Interviewer: The target is the leucine-responsive regulatory protein from Pseudomonadota.

Its sequence is: MEKKARLDRIDKKILEILSLDGRISYQKLSEQVNLTARPCLERVRLLERAGIIRGYSAIIELPEPEHAFVIQAQIALADHGQSQAAFEQEVRKTPEVLDCWLVGGSFDFLVRIGCRNMEHYRLLADNWLTSKKFRVDKIITLTELQVIKRT

The starting binder is: SNRYAFEHLMDMLKIAKNGSSEEDKRKLREFIEALRESLKEITVPRYRKFYEEALEYFEEVLKRLEQ

Co-folded model of the target and the binder:
């Protein structure tokens, strides 16, 4: 949708409020931005169609989390031009991978991996070490002990 | 930096699978000792079991390689 090339002040306020309370009613939202409900709803719908609001989600804390611990892995590939696409494809289909970034520097990727226990991680790592689709040169494994800040 | 020494886990997994040299054994011994030191300093309890499981696994690997 091409209509929302530029955000006005009301659009920015709507986005700010929704980023903190995605379940706010349109009546309450409209009051906070000094609109009646229908013009406010129309603005939200435009932001959604434009892809500026990509969706809504719950912040969930499970009583028994699926991932008991998280690993941050720094990965260097042995043959960048031949392994990169294959590794990216493997990452996209691996549910244990929570995040992956292509980075500049001594390593090619940073990967966040959620696992239940050491055996779970070891088996995943063995699959990568024995892959015929890509060649890993080096992996530095860091345990994510505590998240101090996250946006 | 050695407080939660786990950086070379993947290299140690390669040694567990294919290692046989004295260099491989030396690296594995160093990694095992680093895990032991990390366990003395654990302040995040849920990770204690993870490190204990890793230590147990690699101690058994080293035992096998040294027979």
């Amino acid at each position: 949708m091409e209509k929302k090339a530029r955000l006005d002040r009301i659009d920015k306020k709507i986005l700010e409020i929704l980023s903190l309370d995605g379940r706010i009613s349109y009546q309450k939202l409209s009051e906070q931005v000094n609109l009646t409900a229908r013009p406010c709803l129309e603005r939200v719908r435009l932001l959604e169609r434009a892809g500026i609001i990509r969706g809504y989600s719950a912040i969930i804390e499970l009583p028994e989390p699926e991932h008991a611990f998280v690993i941050q892995a720094q990965i260097a590939l042995a043959d960048h031009g031949q392994s990169q696409a294959a590794f990216e494809q493997e990452v996209r289909k691996t549910p244990e991978v929570l995040d992956c970034w292509l980075v500049g520097g001594s390593f090619d990727f940073l990967v966040r991996i959620g696992c239940r226990n050491m055996e779970h991680y070891r088996l995943l790592a063995d699959n990568w070490l024995t892959s015929k689709k890509f060649r890993v040169d080096k992996i530095i494994t860091l345990t994510e002990l505590q998240v101090i800040k996250r946006t | 930096s050695n407080r939660y020494a786990f950086e070379h886990l993947m290299d140690m997994l390669k040694i567990a699978k294919n290692g046989s040299s004295e260099e491989d054994k030396r690296k594995l011994r160093e990694f095992i000792e680093a895990l032991r030191e990390s366990l003395k300093e654990i302040t995040v309890p849920r990770y204690r079991k993870f490190y204990e499981e890793a230590l147990e696994y690699f101690e058994e690997v080293l035992k096998r390689l040294e027979q």

Designer: All structures and effects described here come from computed predictions, not from measurements.

Interviewer: Round one is A54→V, in the binder's third helix. What happens?

Designer: It is predicted to diminish binding. A54 rests against the target's M118, and with valine there the binder cannot be placed reliably. Alanine's lone methyl group may suit a space too tight for a branched side chain. The starting design remains the parent, the design on which the next edit is made.

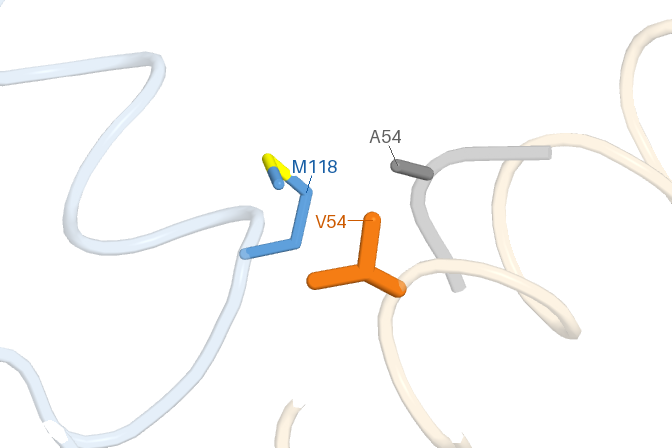
A54→V is shown beside target M118, with the old side chain in gray, the new one in orange and the target residue in blue. The close-ups each come from a single predicted structure, whose polar contacts are dashed; the description keeps to bonds found in a majority of the models.

Interviewer: What about Y51→M, a turn earlier on that helix?

Designer: Predicted binding diminishes. The binder's Y51 both leans on target T143 and hydrogen-bonds to it, while the variant has no dependable bound arrangement. Methionine is hydrophobic but has neither the ring nor the hydroxyl, and either loss could matter.

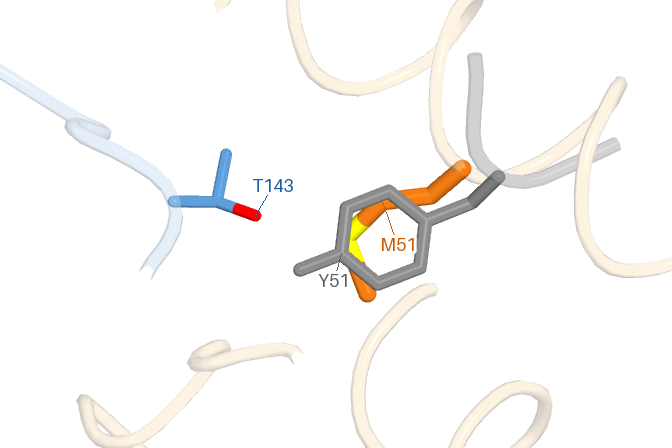
Y51→M is shown with target T143.

Interviewer: How does A54→Q fare?

Designer: It is predicted to diminish binding greatly. The binder's placement becomes uncertain, so I can't describe new contacts. Glutamine is longer and more polar than alanine, and probably fits poorly against the greasy side chain of target M118.

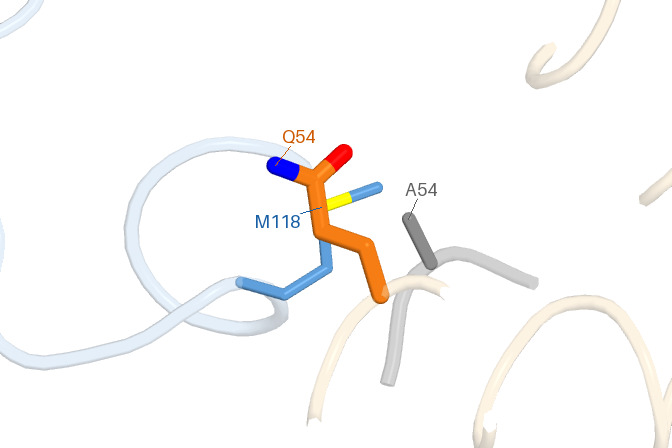
A54→Q is shown next to target M118.

Interviewer: And Y51→E?

Designer: This edit is expected to diminish binding too, and it yields no trustworthy complex. Glutamate can accept hydrogen bonds, but it offers target T143 no aromatic surface, and its charge may be costly to bury.

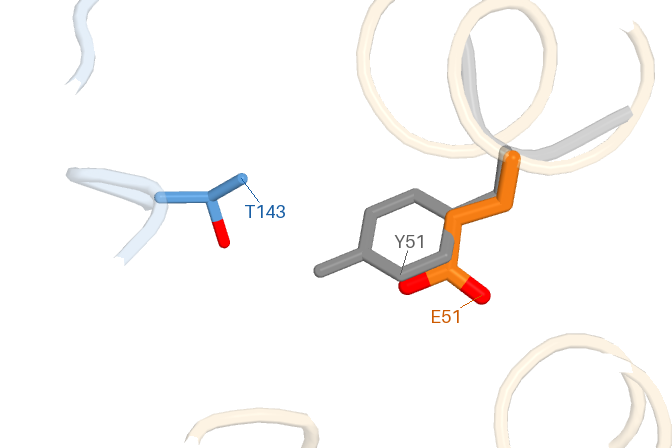
Y51→E is shown near target T143, with the variant laid onto the parent's pose.

Interviewer: What does M10→Y do in the binder's first helix?

Designer: It is predicted to boost binding. Methionine lies against target A125, L129 and I139, and tyrosine keeps those contacts while also reaching V136. The broad ring plausibly fills this hydrophobic patch more completely.

Other contacts shift as well. Binder F6 and Y51 now touch target F69, and binder R46 settles against target A68. Meanwhile, binder Y47 loses its hydrogen bond to the backbone of target V70, and binder F50 leaves target T143. This variant becomes the parent.

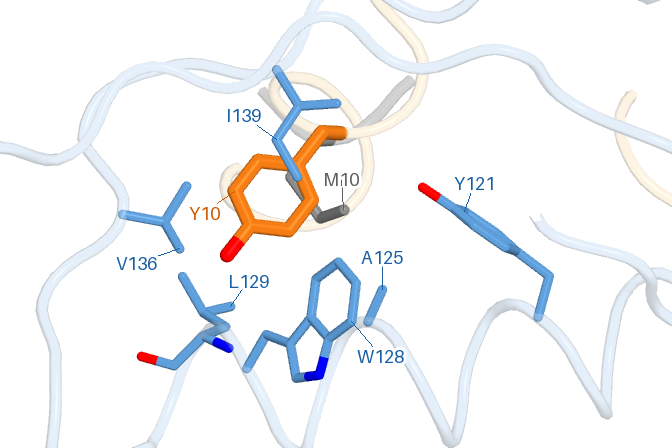
M10→Y is shown among target Y121, A125, W128, L129, V136 and I139.

Interviewer: With Y10 in place, what comes of A54→Q?

Designer: Again, the prediction is sharply diminished binding. Alanine still meets target M118 in this parent, and glutamine leaves the docking unresolved. The gain in the first helix apparently does nothing to relieve the constraint here.

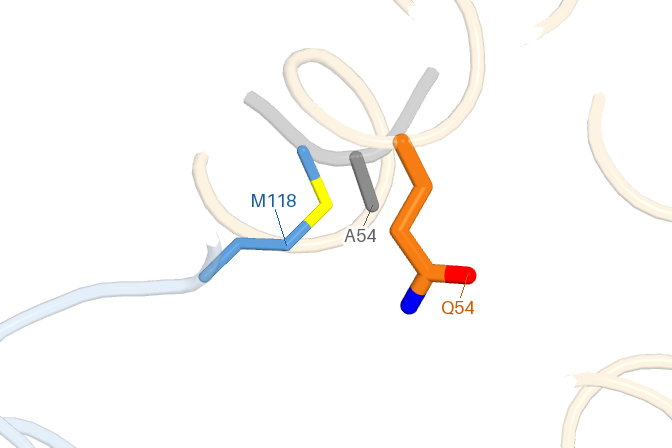
A54→Q is shown beside target M118.

Interviewer: The next round is E7→V, in the loop before the binder's first helix. What is the result?

Designer: Modelled binding diminishes a great deal. E7 lies along target I140 and L142, and its backbone hydrogen-bonds to the backbone of target T141. Valine retains only the I140 contact, and binder Y51 also parts from target F69. Valine has the same backbone groups, so I infer that its short, branched side chain changes how the loop sits against the target's strand.

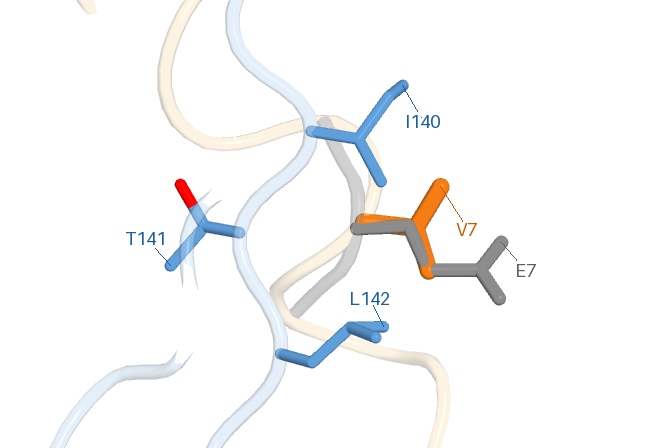
E7→V is shown with target I140, T141 and L142.

Interviewer: What about A54→H?

Designer: Histidine is predicted to diminish binding severely. Where alanine nestles against target M118, the ring gives no reliable binding mode. Branched, long and aromatic replacements all fare worse, which suggests that size is the shared problem.

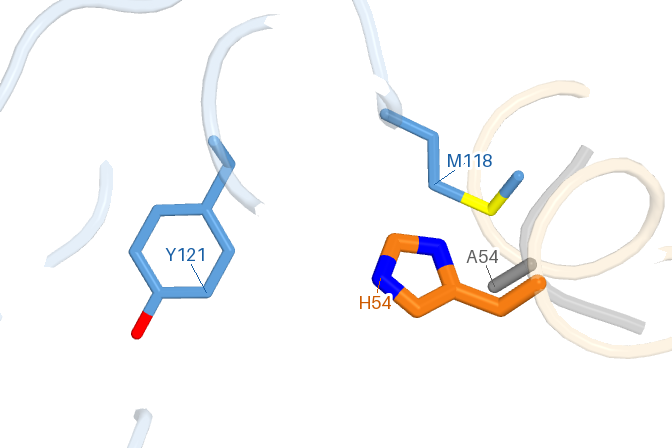
A54→H is shown near target M118 and Y121.

Interviewer: How does E7→H compare with the parent?

Designer: It is expected to diminish binding. Histidine preserves the contacts with target I140 and L142 and the backbone bond to T141, which may be why it costs less than valine. Elsewhere, binder Y47 regains its bond to the backbone of target V70, while binder Y51 loses target F69. The contacts at position 7 don't explain glutamate's advantage.

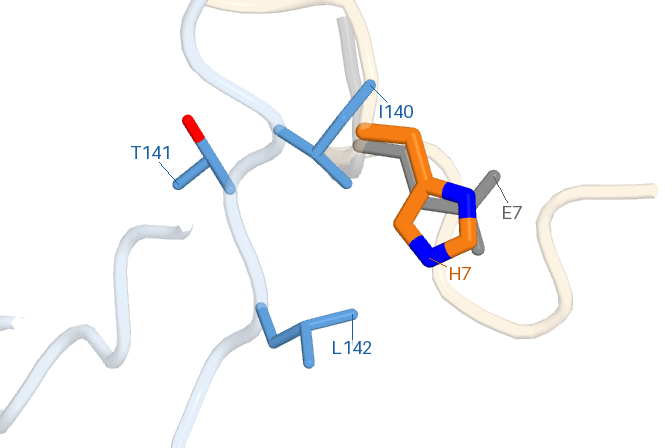
E7→H is shown alongside target I140, T141 and L142.

Interviewer: And Y10→R?

Designer: Binding is predicted to diminish steeply. Tyrosine covers target A125, L129, V136 and I139, whereas the arginine variant finds no convincing position on the target. Arginine is large too, but its charged tip is probably a poor match for those nonpolar side chains.

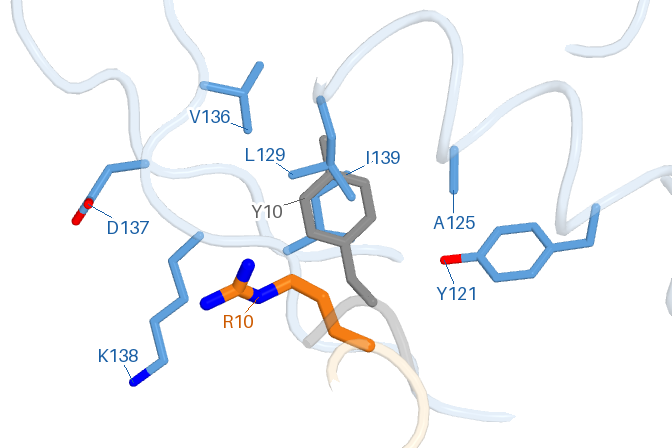
Y10→R is shown with target Y121, A125, L129, V136, D137, K138 and I139.

Interviewer: What happens with K14→V, a turn further along the first helix?

Designer: That diminishes predicted binding. In the parent, K14 touches target L129 and hydrogen-bonds to the backbone of target D137. Valine keeps the L129 contact, but its side chain cannot make the bond, so lysine's reach and amino group may both be useful. Binder F6 and Y51 also lose target F69, although binder Y47 picks up the bond to the backbone of target V70.

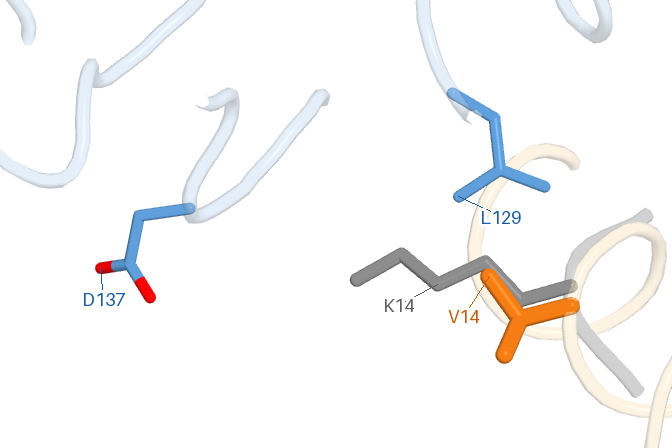
K14→V is shown near target L129 and D137.

Interviewer: What does Y51→E do on the parent carrying Y10?

Designer: Here too it is predicted to diminish binding. Y51 touches target F69 and hydrogen-bonds to T143, while glutamate makes no lasting contact with the target. Binder F6 comes away from F69 as well. Together with the methionine result, this suggests that the site favors a ring combined with a hydrogen-bonding group.

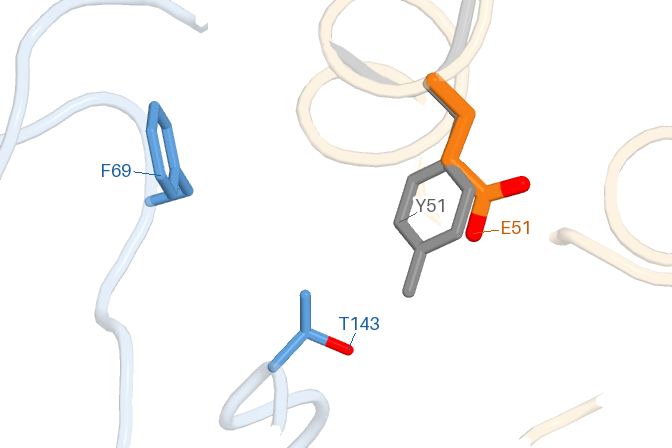
Y51→E is shown with target F69 and T143.

Interviewer: How about F58→Y, in the binder's third helix?

Designer: The expected effect is greatly diminished binding. Either ring touches target M118, but in the distant loop, binder F6 loses target F69 and binder E7 loses target L142. The added hydroxyl may be awkward to accommodate and shift the binder, though the local contacts don't account for so large an effect.

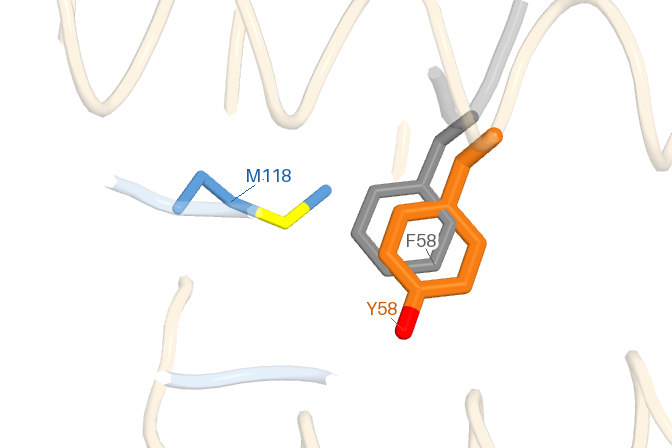
F58→Y is shown beside target M118.

Interviewer: What follows from Y47→I, earlier in that helix?

Designer: A boost in binding is predicted. Y47 lies against target F69, E144 and L145, and hydrogen-bonds to the backbones of the latter two. Isoleucine keeps only the F69 and L145 contacts, so the contacts alone don't explain the gain. A compact hydrophobic side chain may fit those neighbors better, and hydrogen bonds can be worth little when they merely replace bonds to water. I47 joins Y10 in the parent.

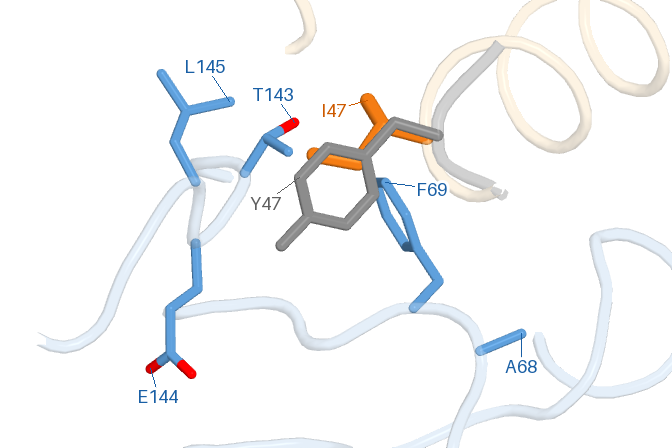
Y47→I is shown among target A68, F69, T143, E144 and L145.

Interviewer: And F50→Y, one turn along?

Designer: It is predicted to diminish binding. F50 sits against target F69, N117 and M118. Tyrosine instead contacts target A68 and F69 and hydrogen-bonds to their backbones. Binder I47 and Y51 lose F69, and binder F58 loses M118, while binder F6 gains target T141 and I47 gains target T143. Satisfying the hydroxyl seems to draw the ring away from more valuable hydrophobic packing.

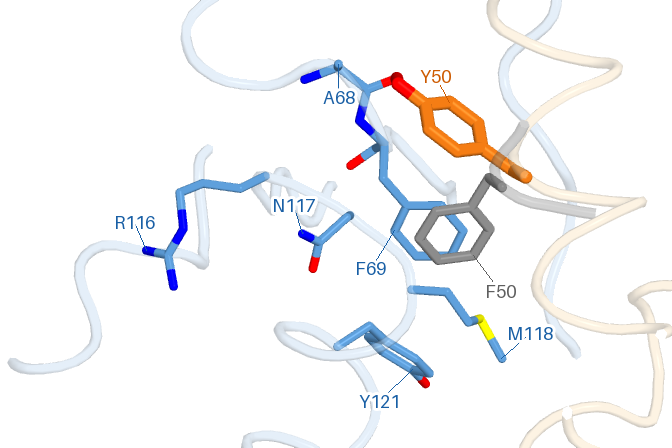
F50→Y is shown with target A68, F69, R116, N117, M118 and Y121.

Interviewer: What is the effect of Y10→S?

Designer: Computed binding diminishes markedly. Serine still touches target L129 and I139 and adds a hydrogen bond to the I139 backbone, but it gives up A125 and V136. Its neighbors rearrange too: binder L13 trades target Y121 for L129, and binder K14 loses L129, among other shifts. Serine is probably too small and polar to cover this patch.

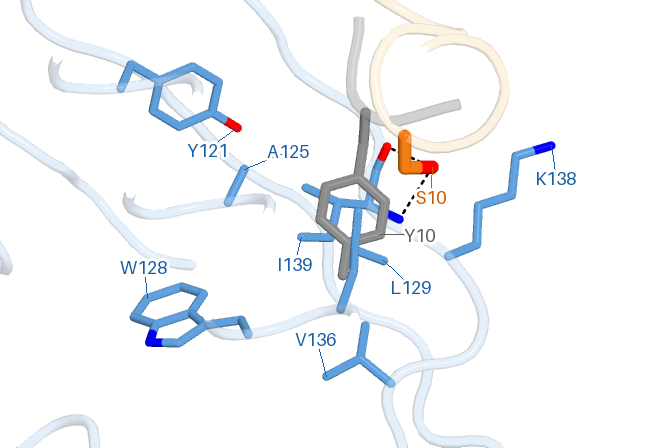
Y10→S is shown among target Y121, A125, W128, L129, V136, K138 and I139.

Interviewer: How does N18→Y fare, in the binder's first helix?

Designer: It is predicted to boost binding. Asparagine has no persistent contact with the target, while tyrosine just grazes target L129 and T130. The ring may extend the covered hydrophobic surface, but such light contact is only a tentative explanation. The edit is kept.

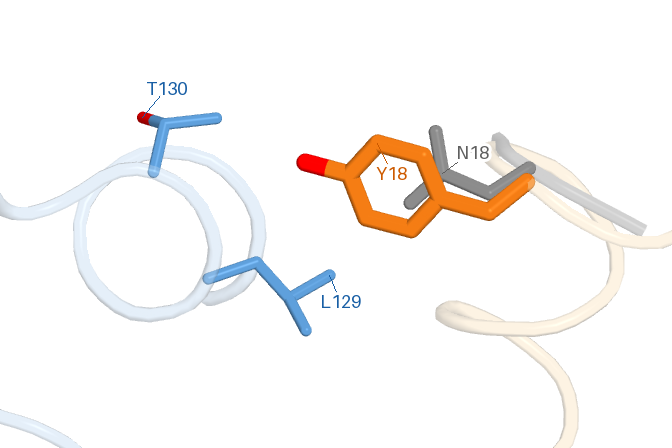
N18→Y is shown near target L129 and T130.

Interviewer: Which design ranks best overall?

Designer: The one combining M10→Y, Y47→I and N18→Y, which is predicted to bind far better than the start and has a confidently modelled interface.

Its sequence is: SNRYAFEHLYDMLKIAKYGSSEEDKRKLREFIEALRESLKEITVPRIRKFYEEALEYFEEVLKRLEQ

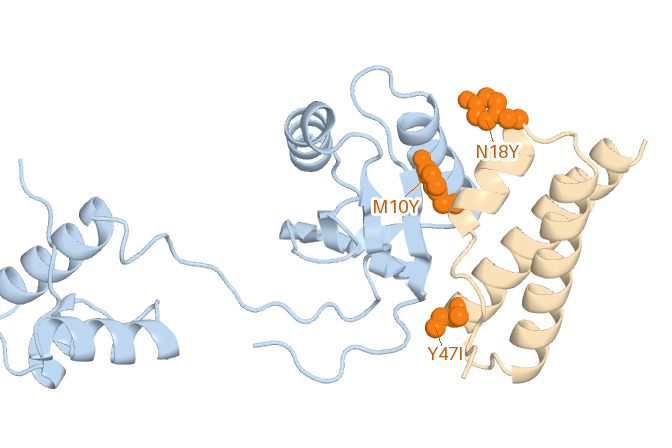
The whole final complex is shown with the target in pale blue, the binder in pale orange and the side chains that differ from the start as orange spheres.

Interviewer: So what does this target want from a binder?

Designer: The predictions favor well-fitted hydrophobic contact in two areas. On the binder's first helix, tyrosine at 10 covers target A125, L129, V136 and I139 better than methionine, and fares far better than serine or arginine. Lysine at 14 and tyrosine at 18 are favored beside that patch. Binder K17 forms a salt bridge with target D126, though no edit tests it.

The binder's third helix covers the area around target F69, M118, T143 and L145. There the predictions favor isoleucine at 47, phenylalanine at 50 and 58, tyrosine at 51 and a small alanine at 54. In the binder's loop, they favor glutamate at 7, with its backbone paired to target T141.

They disfavor extra bulk at binder position 54, charge at 10 or 51, valine at 7 or 14, and hydroxyls on the rings at 50 and 58. In these models, a new hydrogen bond does not make up for lost hydrophobic packing.